# Fitting an antibody to a bacterial cupin

A threonine on a surface loop of a bacterial cupin domain-containing protein sits where the two chains of an antibody Fv meet, and each chain makes a hydrogen bond to it. Here we compare variants of that antibody. All structures and effects on binding come from computation, and none is measured in the lab.

The target sequence: MMNRREVCSLLPLLALTKSWAANDQTLSSRTWPFDELQAKTSGGHTTRPVVNGKISTGEHVEVHETTLDPGEMPHAPHKHAHSEFWLIREGTVELTINGQTHRLGPGGVGLATGNDHHGIKNVGTTPANYFVVAIGNME

The starting antibody: VH: QVQLQESGPGLVKPSQTLSLTCSFSGFLLNTLNEAVGWIRQPSGKGLEWLAYIFHDDFKVYNPSLKSRLTISKDTSKNQVSLKITSVTAADTAVYFCARFKIKGVDYWGQGTLVTVSS VL: DIQMTQSTSSLSASVGDRVTITCRASQRISTYLAWYQQKPGKAVKLLIYYASKLQSGVPSRFSGSGSGTDYTLTISSLQQEDFATYFCQQNYREPLTFGQGTKLEIK

Predicted complex (target, then binder):
Amino acid sequence: MMNRREVCSLLPLLALTKSWAANDQTLSSRTWPFDELQAKTSGGHTTRPVVNGKISTGEHVEVHETTLDPGEMPHAPHKHAHSEFWLIREGTVELTINGQTHRLGPGGVGLATGNDHHGIKNVGTTPANYFVVAIGNME
Amino acid sequence: QVQLQESGPGLVKPSQTLSLTCSFSGFLLNTLNEAVGWIRQPSGKGLEWLAYIFHDDFKVYNPSLKSRLTISKDTSKNQVSLKITSVTAADTAVYFCARFKIKGVDYWGQGTLVTVSS
Amino acid sequence: DIQMTQSTSSLSASVGDRVTITCRASQRISTYLAWYQQKPGKAVKLLIYYASKLQSGVPSRFSGSGSGTDYTLTISSLQQEDFATYFCQQNYREPLTFGQGTKLEIK
Repeated sequence: MMNRREVCSLLPLLALTKSWAANDQTLSSRTWPFDELQAKTSGGHTTRPVVNGKISTGEHVEVHETTLDPGEMPHAPHKHAHSEFWLIREGTVELTINGQTHRLGPGGVGLATGNDHHGIKNVGTTPANYFVVAIGNME
Repeated sequence: QVQLQESGPGLVKPSQTLSLTCSFSGFLLNTLNEAVGWIRQPSGKGLEWLAYIFHDDFKVYNPSLKSRLTISKDTSKNQVSLKITSVTAADTAVYFCARFKIKGVDYWGQGTLVTVSS
Repeated sequence: DIQMTQSTSSLSASVGDRVTITCRASQRISTYLAWYQQKPGKAVKLLIYYASKLQSGVPSRFSGSGSGTDYTLTISSLQQEDFATYFCQQNYREPLTFGQGTKLEIK
């Protein structure tokens, strides 16, 4: 059983399986076909974890894909020390950063740096799909 | 009591700009996850979604037509407008204004025919 | 873009018949599918949303079903006022796309 059971959506973490403590291994090069990504549906969103670990240069990286039903948020707005990118593939979202809102459609990109208060909401009429890339030492 | 009504030119010459206006009543465009926009139906063909606009002026266009489309709104008049530039005979269609919600297109106007002809 | 296909363009039936109209999406749309009724001289009417939910004010003889790529609209006992053209529409991904329609005609 993996230790990420309670992380609902945005903050799964960590550490990937396999007795992480002793050897926080550097991630190996690989690909993740969509069919290999395990979907976790909670409320009005589905999260597909991709990777959570160190890359060869030492930075911690967490990547997941989210499908978010219209009108939903994956969780309440929050903040943390690491930085996050949102890479919008489909739909229309509202990204809030430090109280300012920004609408993004497909191809749009957002960045919240460490300790920015941020959130994302689907404000369109269709499901939204986006990747989250979190970078930095972790929560 | 929700109503949407299209007004348009009826006839437009090739290469000109087609302008349409939708006047709606029975609701306000002021809610997240709701939009007002346009669908067209060429004669003998299926329905084609063109664009919609949200209360905060965010706009979404059909990518196949995006370079020729401009959608706008006048909130004080409950109006949404569409322009299509450089029209050809392929733009001849019935144009519908509609309300788009999470569950689908719940109210449609009656449609207005626009013919592109010399 | 997600293509919606209604393989039957015209269907003849009699009052009282059970009628099924089919719609296929070119990829999975997770039940984000609506059905509409179009009659000459009348506004288009939403019948079914989320593949199976009945819109308020729509008679219970209308029902929808399906998942993945394959969806159906059923009229359990056809009435005179049900002769119309029926369209499916996916609401899963922009651009929103429609099937080409199935015209239901009196036999």

Residues are numbered sequentially along each chain, without an antibody numbering scheme. Antibody residues are labelled heavy or light, and the others belong to the target.

The threonine is Thr125, in a stretch running from Asn122 to Pro127. Around it lie Pro70 and the charged side chains of Asp69, Glu90 and Arg103. Each design is made from the best one so far, called the reference, and compared with it. The starting antibody is the first reference.

1. The first design combines heavy N33V and heavy E34M in CDR-H1. Heavy Asn33 hydrogen-bonds to the backbone of Asn122 and Gly124, rests against Val123 and pairs with it backbone to backbone. Heavy Glu34 has no lasting target contact. Predicted binding is much weaker, and the antibody has no reliable placement. Valine cannot make side-chain hydrogen bonds, a plausible cause, though either mutation could contribute.

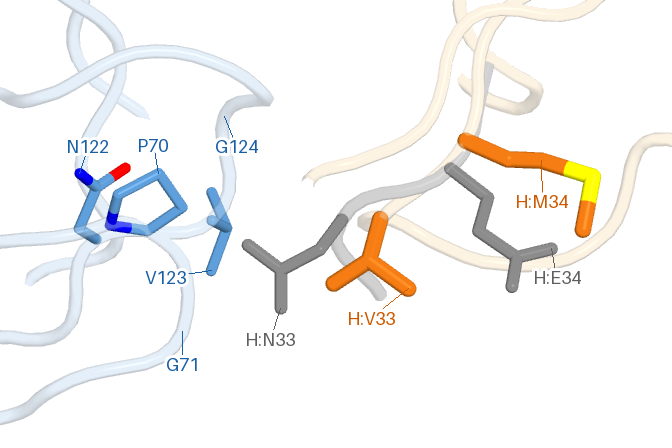
Heavy N33V and E34M near Asn122, Val123 and Gly124, with old side chains in gray, new ones in orange and target residues in blue. In every panel, a dashed line is a polar contact in that particular model; the discussion ignores those that don't recur across predictions.

2. In CDR-L3, light N91Y replaces an asparagine bonded to the Thr125 backbone, and light R93K replaces an arginine that forms a salt bridge with Glu90. The pair scores level with the reference and is not kept. Lysine preserves the salt bridge, while tyrosine only brushes Thr125, Thr126 and Pro127. The lost hydrogen bond seems dispensable, at least in this combination.

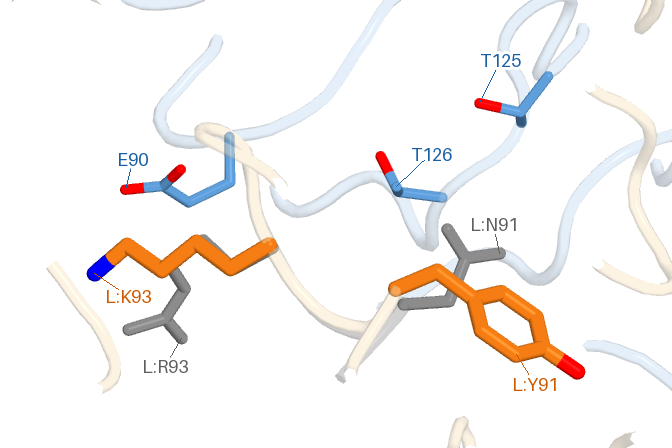
Light N91Y and R93K beside target Glu90, Thr125 and Thr126.

3. Heavy K101T changes a CDR-H3 lysine that makes only faint contact with Thr125. The result is a large predicted gain, and this design becomes the reference. Threonine touches Thr125 just as faintly, so the contacts do not explain the difference. Perhaps a long, positively charged side chain is costly to accommodate here.

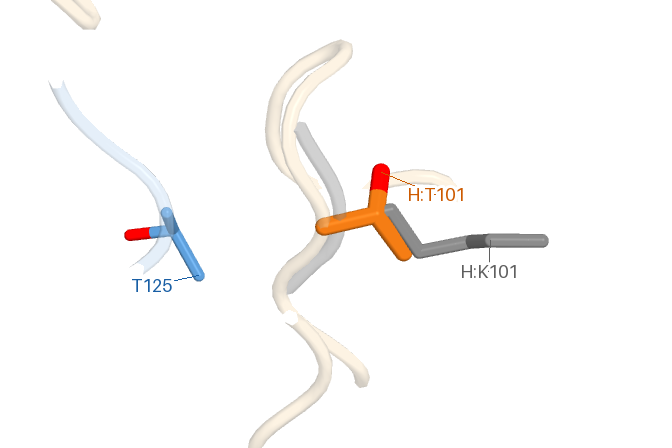
Heavy K101T next to target Thr125.

4. Light Y32F removes the hydroxyl from a CDR-L1 tyrosine that hydrogen-bonds to Asp69 and lies against Pro70 and Pro127. The mutation is predicted to be harmless but brings no gain, so the reference stands. Phenylalanine loses the hydrogen bond and keeps both proline contacts. Aromatic rings stack well on proline, and that packing probably matters more than the hydroxyl.

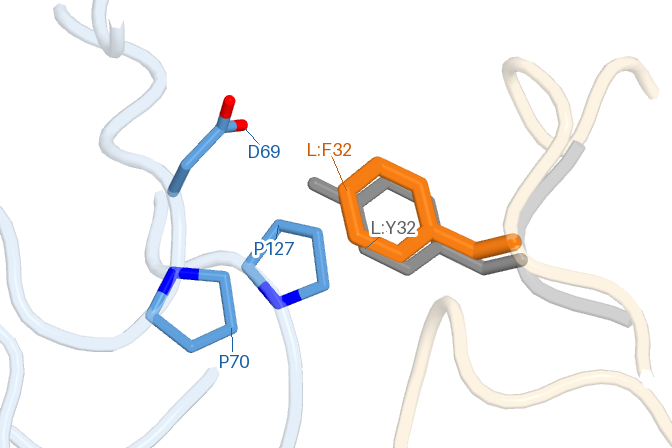
Light Y32F with target Asp69, Pro70 and Pro127.

5. Heavy F100M puts a flexible methionine in place of a CDR-H3 phenylalanine that grazes Thr125. This design scores far below the reference. Methionine grazes Thr125 too, leaving no obvious explanation in the contacts. The cause may lie in how this particular side chain fits within the antibody.

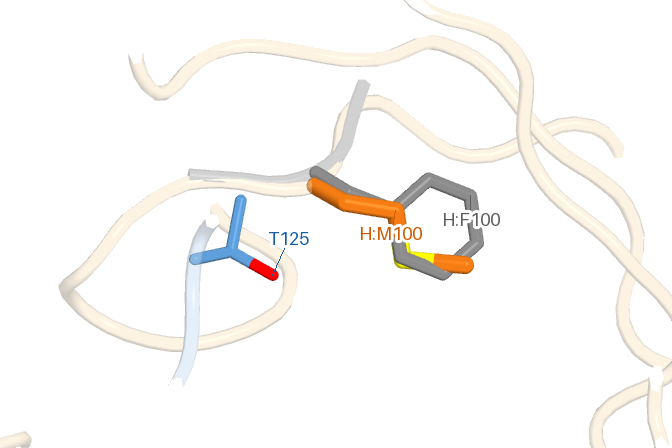
Heavy F100M near target Thr125.

6. Heavy L32M in CDR-H1 comes together with heavy F54W in CDR-H2. The leucine rests on Val123, and the phenylalanine covers Gly124 and Thr125. The predicted loss is large, and no well-defined complex emerges. Tryptophan may be too bulky to lie so close to the target's loop, but this design cannot separate its effect from that of methionine.

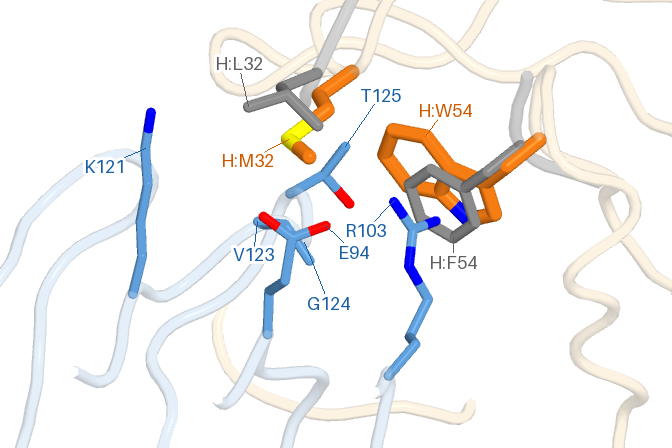
Heavy L32M and F54W around target Arg103, Val123, Gly124 and Thr125.

7. Heavy I102P alters the CDR-H3 residue that leans against Pro70. Predicted binding is stronger, and the proline joins heavy Thr101 in a new reference. It meets Pro70 as the isoleucine does. Because proline restricts the backbone, it may hold the loop in a suitable shape while preserving the nonpolar contact.

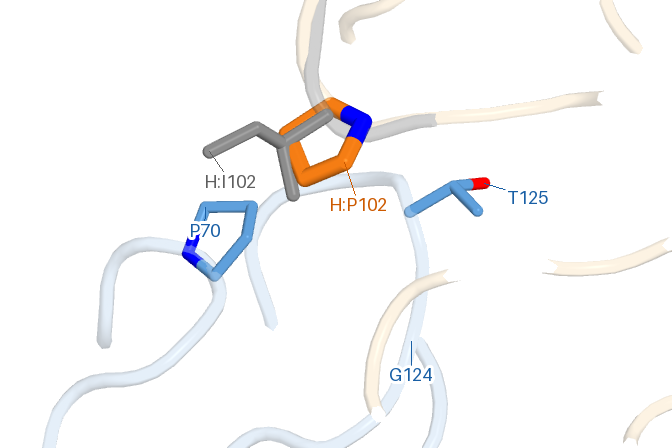
Heavy I102P with target Pro70, Gly124 and Thr125.

8. Heavy N33L and light N91Y replace two asparagines that bond to the target's backbone, the first at Asn122 and Gly124 and the second at Thr125. Together they are predicted to be very harmful, and the antibody's position becomes uncertain. Since light N91Y is tolerated in design 2, suspicion falls on the leucine, which is about the size of asparagine but lacks its polar amide.

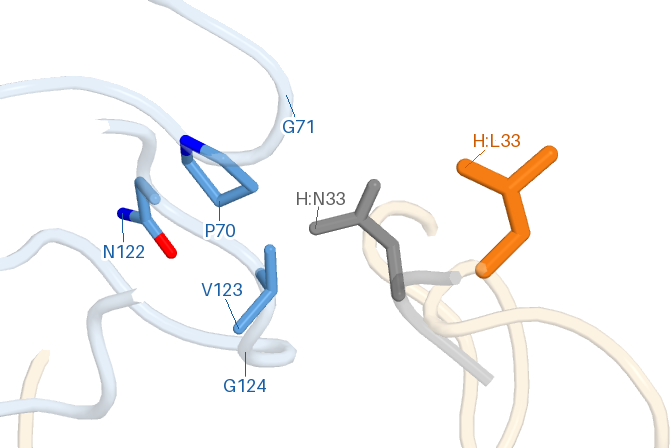
Heavy N33L, overlaid on the reference structure, near target Asn122, Val123 and Gly124.

9. Heavy Y52L exchanges the CDR-H2 tyrosine that hydrogen-bonds to Thr125 for leucine. Predicted binding is far weaker, with no dependable structure to inspect. Leucine has neither the reach nor the hydroxyl to make that bond. The ring disappears as well, so the loss could reflect shape as much as hydrogen bonding.

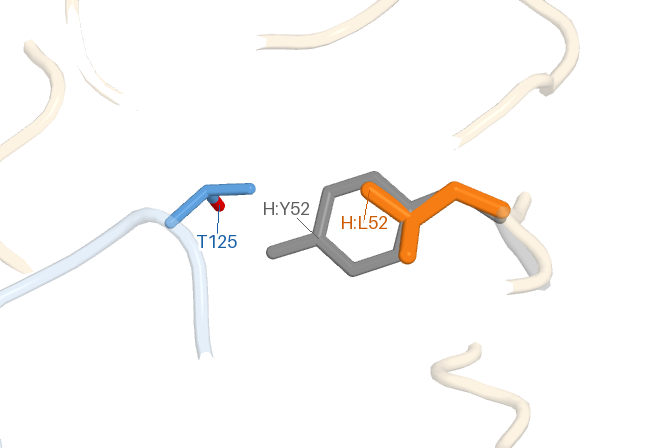
Heavy Y52L, overlaid on the reference structure, beside target Thr125.

10. Heavy F54E introduces an acid where phenylalanine lies over Gly124 and Thr125. The design scores far below the reference and cannot be placed with confidence. Although Arg103 is nearby, the surface under the ring is uncharged, and a carboxylate there would probably give up water without finding a good partner.

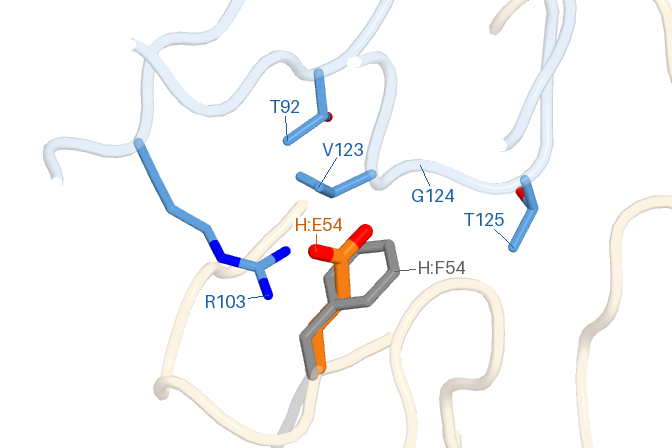
Heavy F54E, overlaid on the reference structure, with target Arg103, Gly124 and Thr125.

11. Heavy T101L swaps the threonine that lightly touches Thr125 for a larger, nonpolar residue. Predicted binding is essentially unchanged, and threonine stays. Leucine makes the same marginal contact. With two such different residues doing equally well, the gain in design 3 most likely comes from removing lysine.

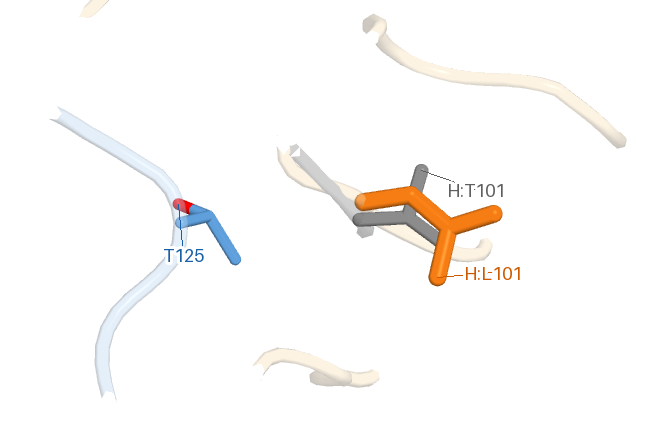
Heavy T101L next to target Thr125.

12. Heavy L32Q is paired with heavy F54W, changing the leucine on Val123 and the phenylalanine on Gly124 and Thr125. A large predicted loss follows, and the arrangement of the complex is unresolved. Tryptophan is common to this design and design 6, which makes it the likelier cause, though neither design tests it alone.

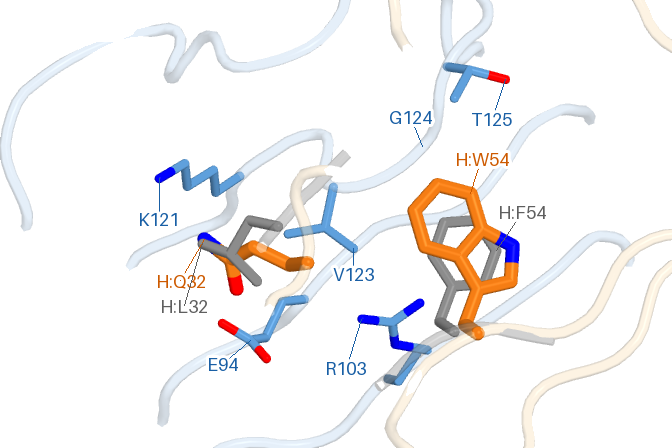
Heavy L32Q and F54W around target Arg103, Val123, Gly124 and Thr125.

13. Heavy N33S shortens the side chain that bonds to the backbone of Asn122 and Gly124, while keeping it polar. The mutation is predicted to be very harmful and leaves no convincing placement. This time the position changes alone. Polarity is evidently not enough: asparagine's amide can donate and accept hydrogen bonds across a span that serine probably cannot cover.

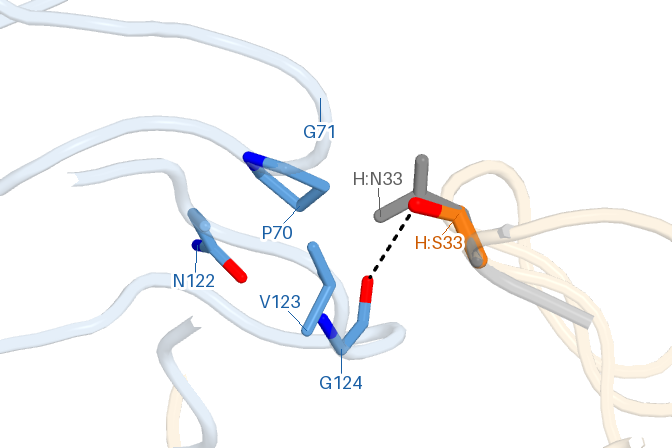
Heavy N33S, overlaid on the reference structure, near target Asn122, Val123 and Gly124.

14. Heavy F100T places a small, branched residue where phenylalanine skims Thr125. It scores about the same as the reference and is not carried forward. The threonine and heavy Tyr52 now both pack against Thr125, while heavy Asp56 loses its packing against Arg103, changes that may offset each other. A ring is apparently not required, so the loss in design 5 may be specific to methionine, or to that earlier loop without heavy Pro102.

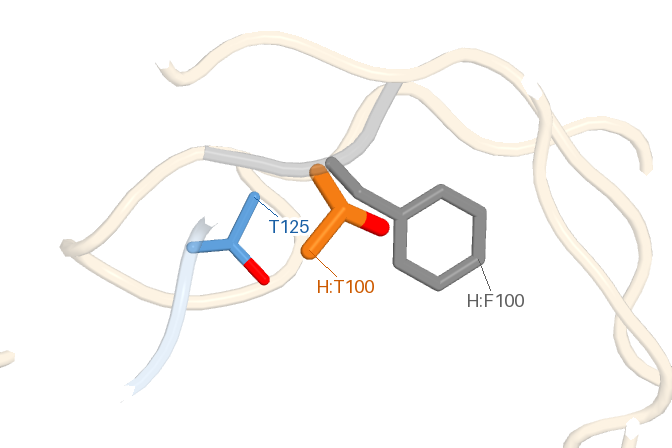
Heavy F100T near target Thr125.

15. Heavy L32D and light S30R add a charge to each chain. The leucine sits against Val123, while the serine, in CDR-L1, has no regular partner. The pair is predicted to be helpful and becomes the reference. The aspartate keeps the Val123 contact and forms a salt bridge with Arg103, despite coming close to the like-charged target Glu94. The arginine forms another with Asp69. Charge pairing probably explains the gain, but neither mutation can take the credit alone.

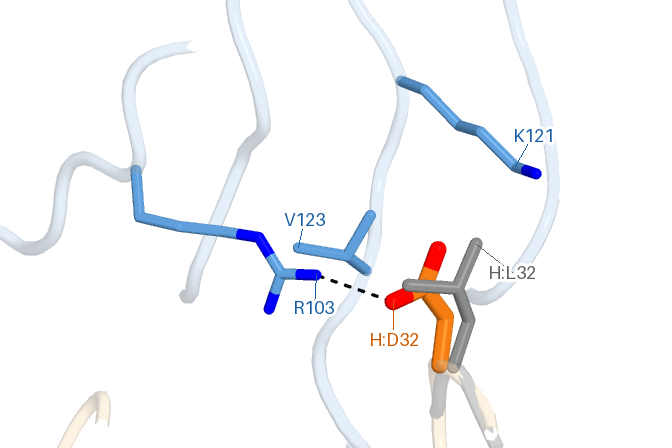
Heavy L32D with target Arg103, Lys121 and Val123.

16. Heavy F54L trades the ring over Gly124 and Thr125 for a smaller hydrophobic side chain. There is no clear predicted gain or loss, so phenylalanine remains. Leucine makes only glancing contact with Thr92, Arg103 and Val123, while light Glu94 gains a hydrogen bond and packing with Thr126, which may compensate. Set beside the glutamate and tryptophan designs, this suggests a preference for a nonpolar residue of moderate size.

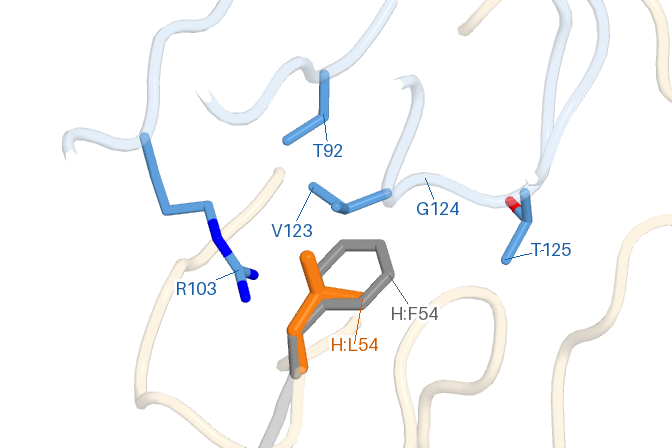
Heavy F54L among target Thr92, Arg103, Val123, Gly124 and Thr125.

17. Heavy F58M replaces a CDR-H2 phenylalanine that rests against Thr92 and Arg103. Predicted binding holds steady, and the reference is unchanged. Methionine keeps both contacts and also reaches Leu104. This patch seems to accept a flexible nonpolar chain as readily as a ring.

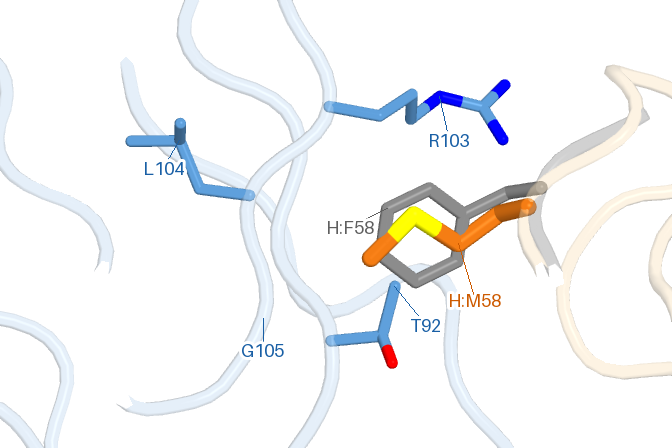
Heavy F58M beside target Thr92, Arg103 and Leu104.

The best design overall is design 15, which scores far above the starting antibody. It carries heavy L32D, heavy K101T, heavy I102P and light S30R, and its interface is predicted with confidence.

Its sequence: VH: QVQLQESGPGLVKPSQTLSLTCSFSGFLLNTDNEAVGWIRQPSGKGLEWLAYIFHDDFKVYNPSLKSRLTISKDTSKNQVSLKITSVTAADTAVYFCARFTPKGVDYWGQGTLVTVSS VL: DIQMTQSTSSLSASVGDRVTITCRASQRIRTYLAWYQQKPGKAVKLLIYYASKLQSGVPSRFSGSGSGTDYTLTISSLQQEDFATYFCQQNYREPLTFGQGTKLEIK

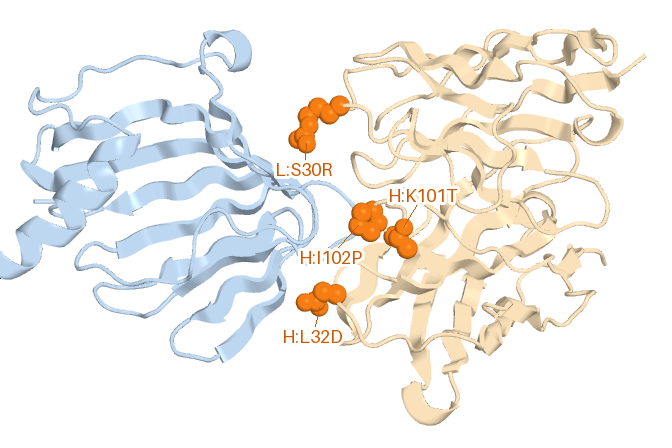
The final complex, with the target in pale blue, the antibody in pale orange and the side chains that differ from the start as orange spheres.

What does this target want from a binder? Above all, the predictions favor a close fit to the stretch from Asn122 to Thr125. That means asparagine at heavy 33 to bond to the backbone, tyrosine at heavy 52 to reach Thr125, and phenylalanine or leucine at heavy 54. The target's prolines suit ring-shaped partners: proline at heavy 102 against Pro70, and tyrosine or phenylalanine at light 32 against Pro70 and Pro127.

Around that core, the predictions favor complementary charges. Aspartate at heavy 32 and arginine at light 30, assessed only as a pair, face Arg103 and Asp69 respectively. Heavy His55 and heavy Asp56 also engage Arg103, although neither is varied. Either arginine or lysine at light 93 can meet Glu90, and either phenylalanine or methionine serves at heavy 58. Heavy 101 does best with an uncharged residue such as threonine or leucine.

The choices to avoid, by the same predictions, are replacing heavy Asn33, shortening heavy Tyr52 to leucine, and placing lysine at heavy 101, methionine at heavy 100, or glutamate and probably tryptophan at heavy 54.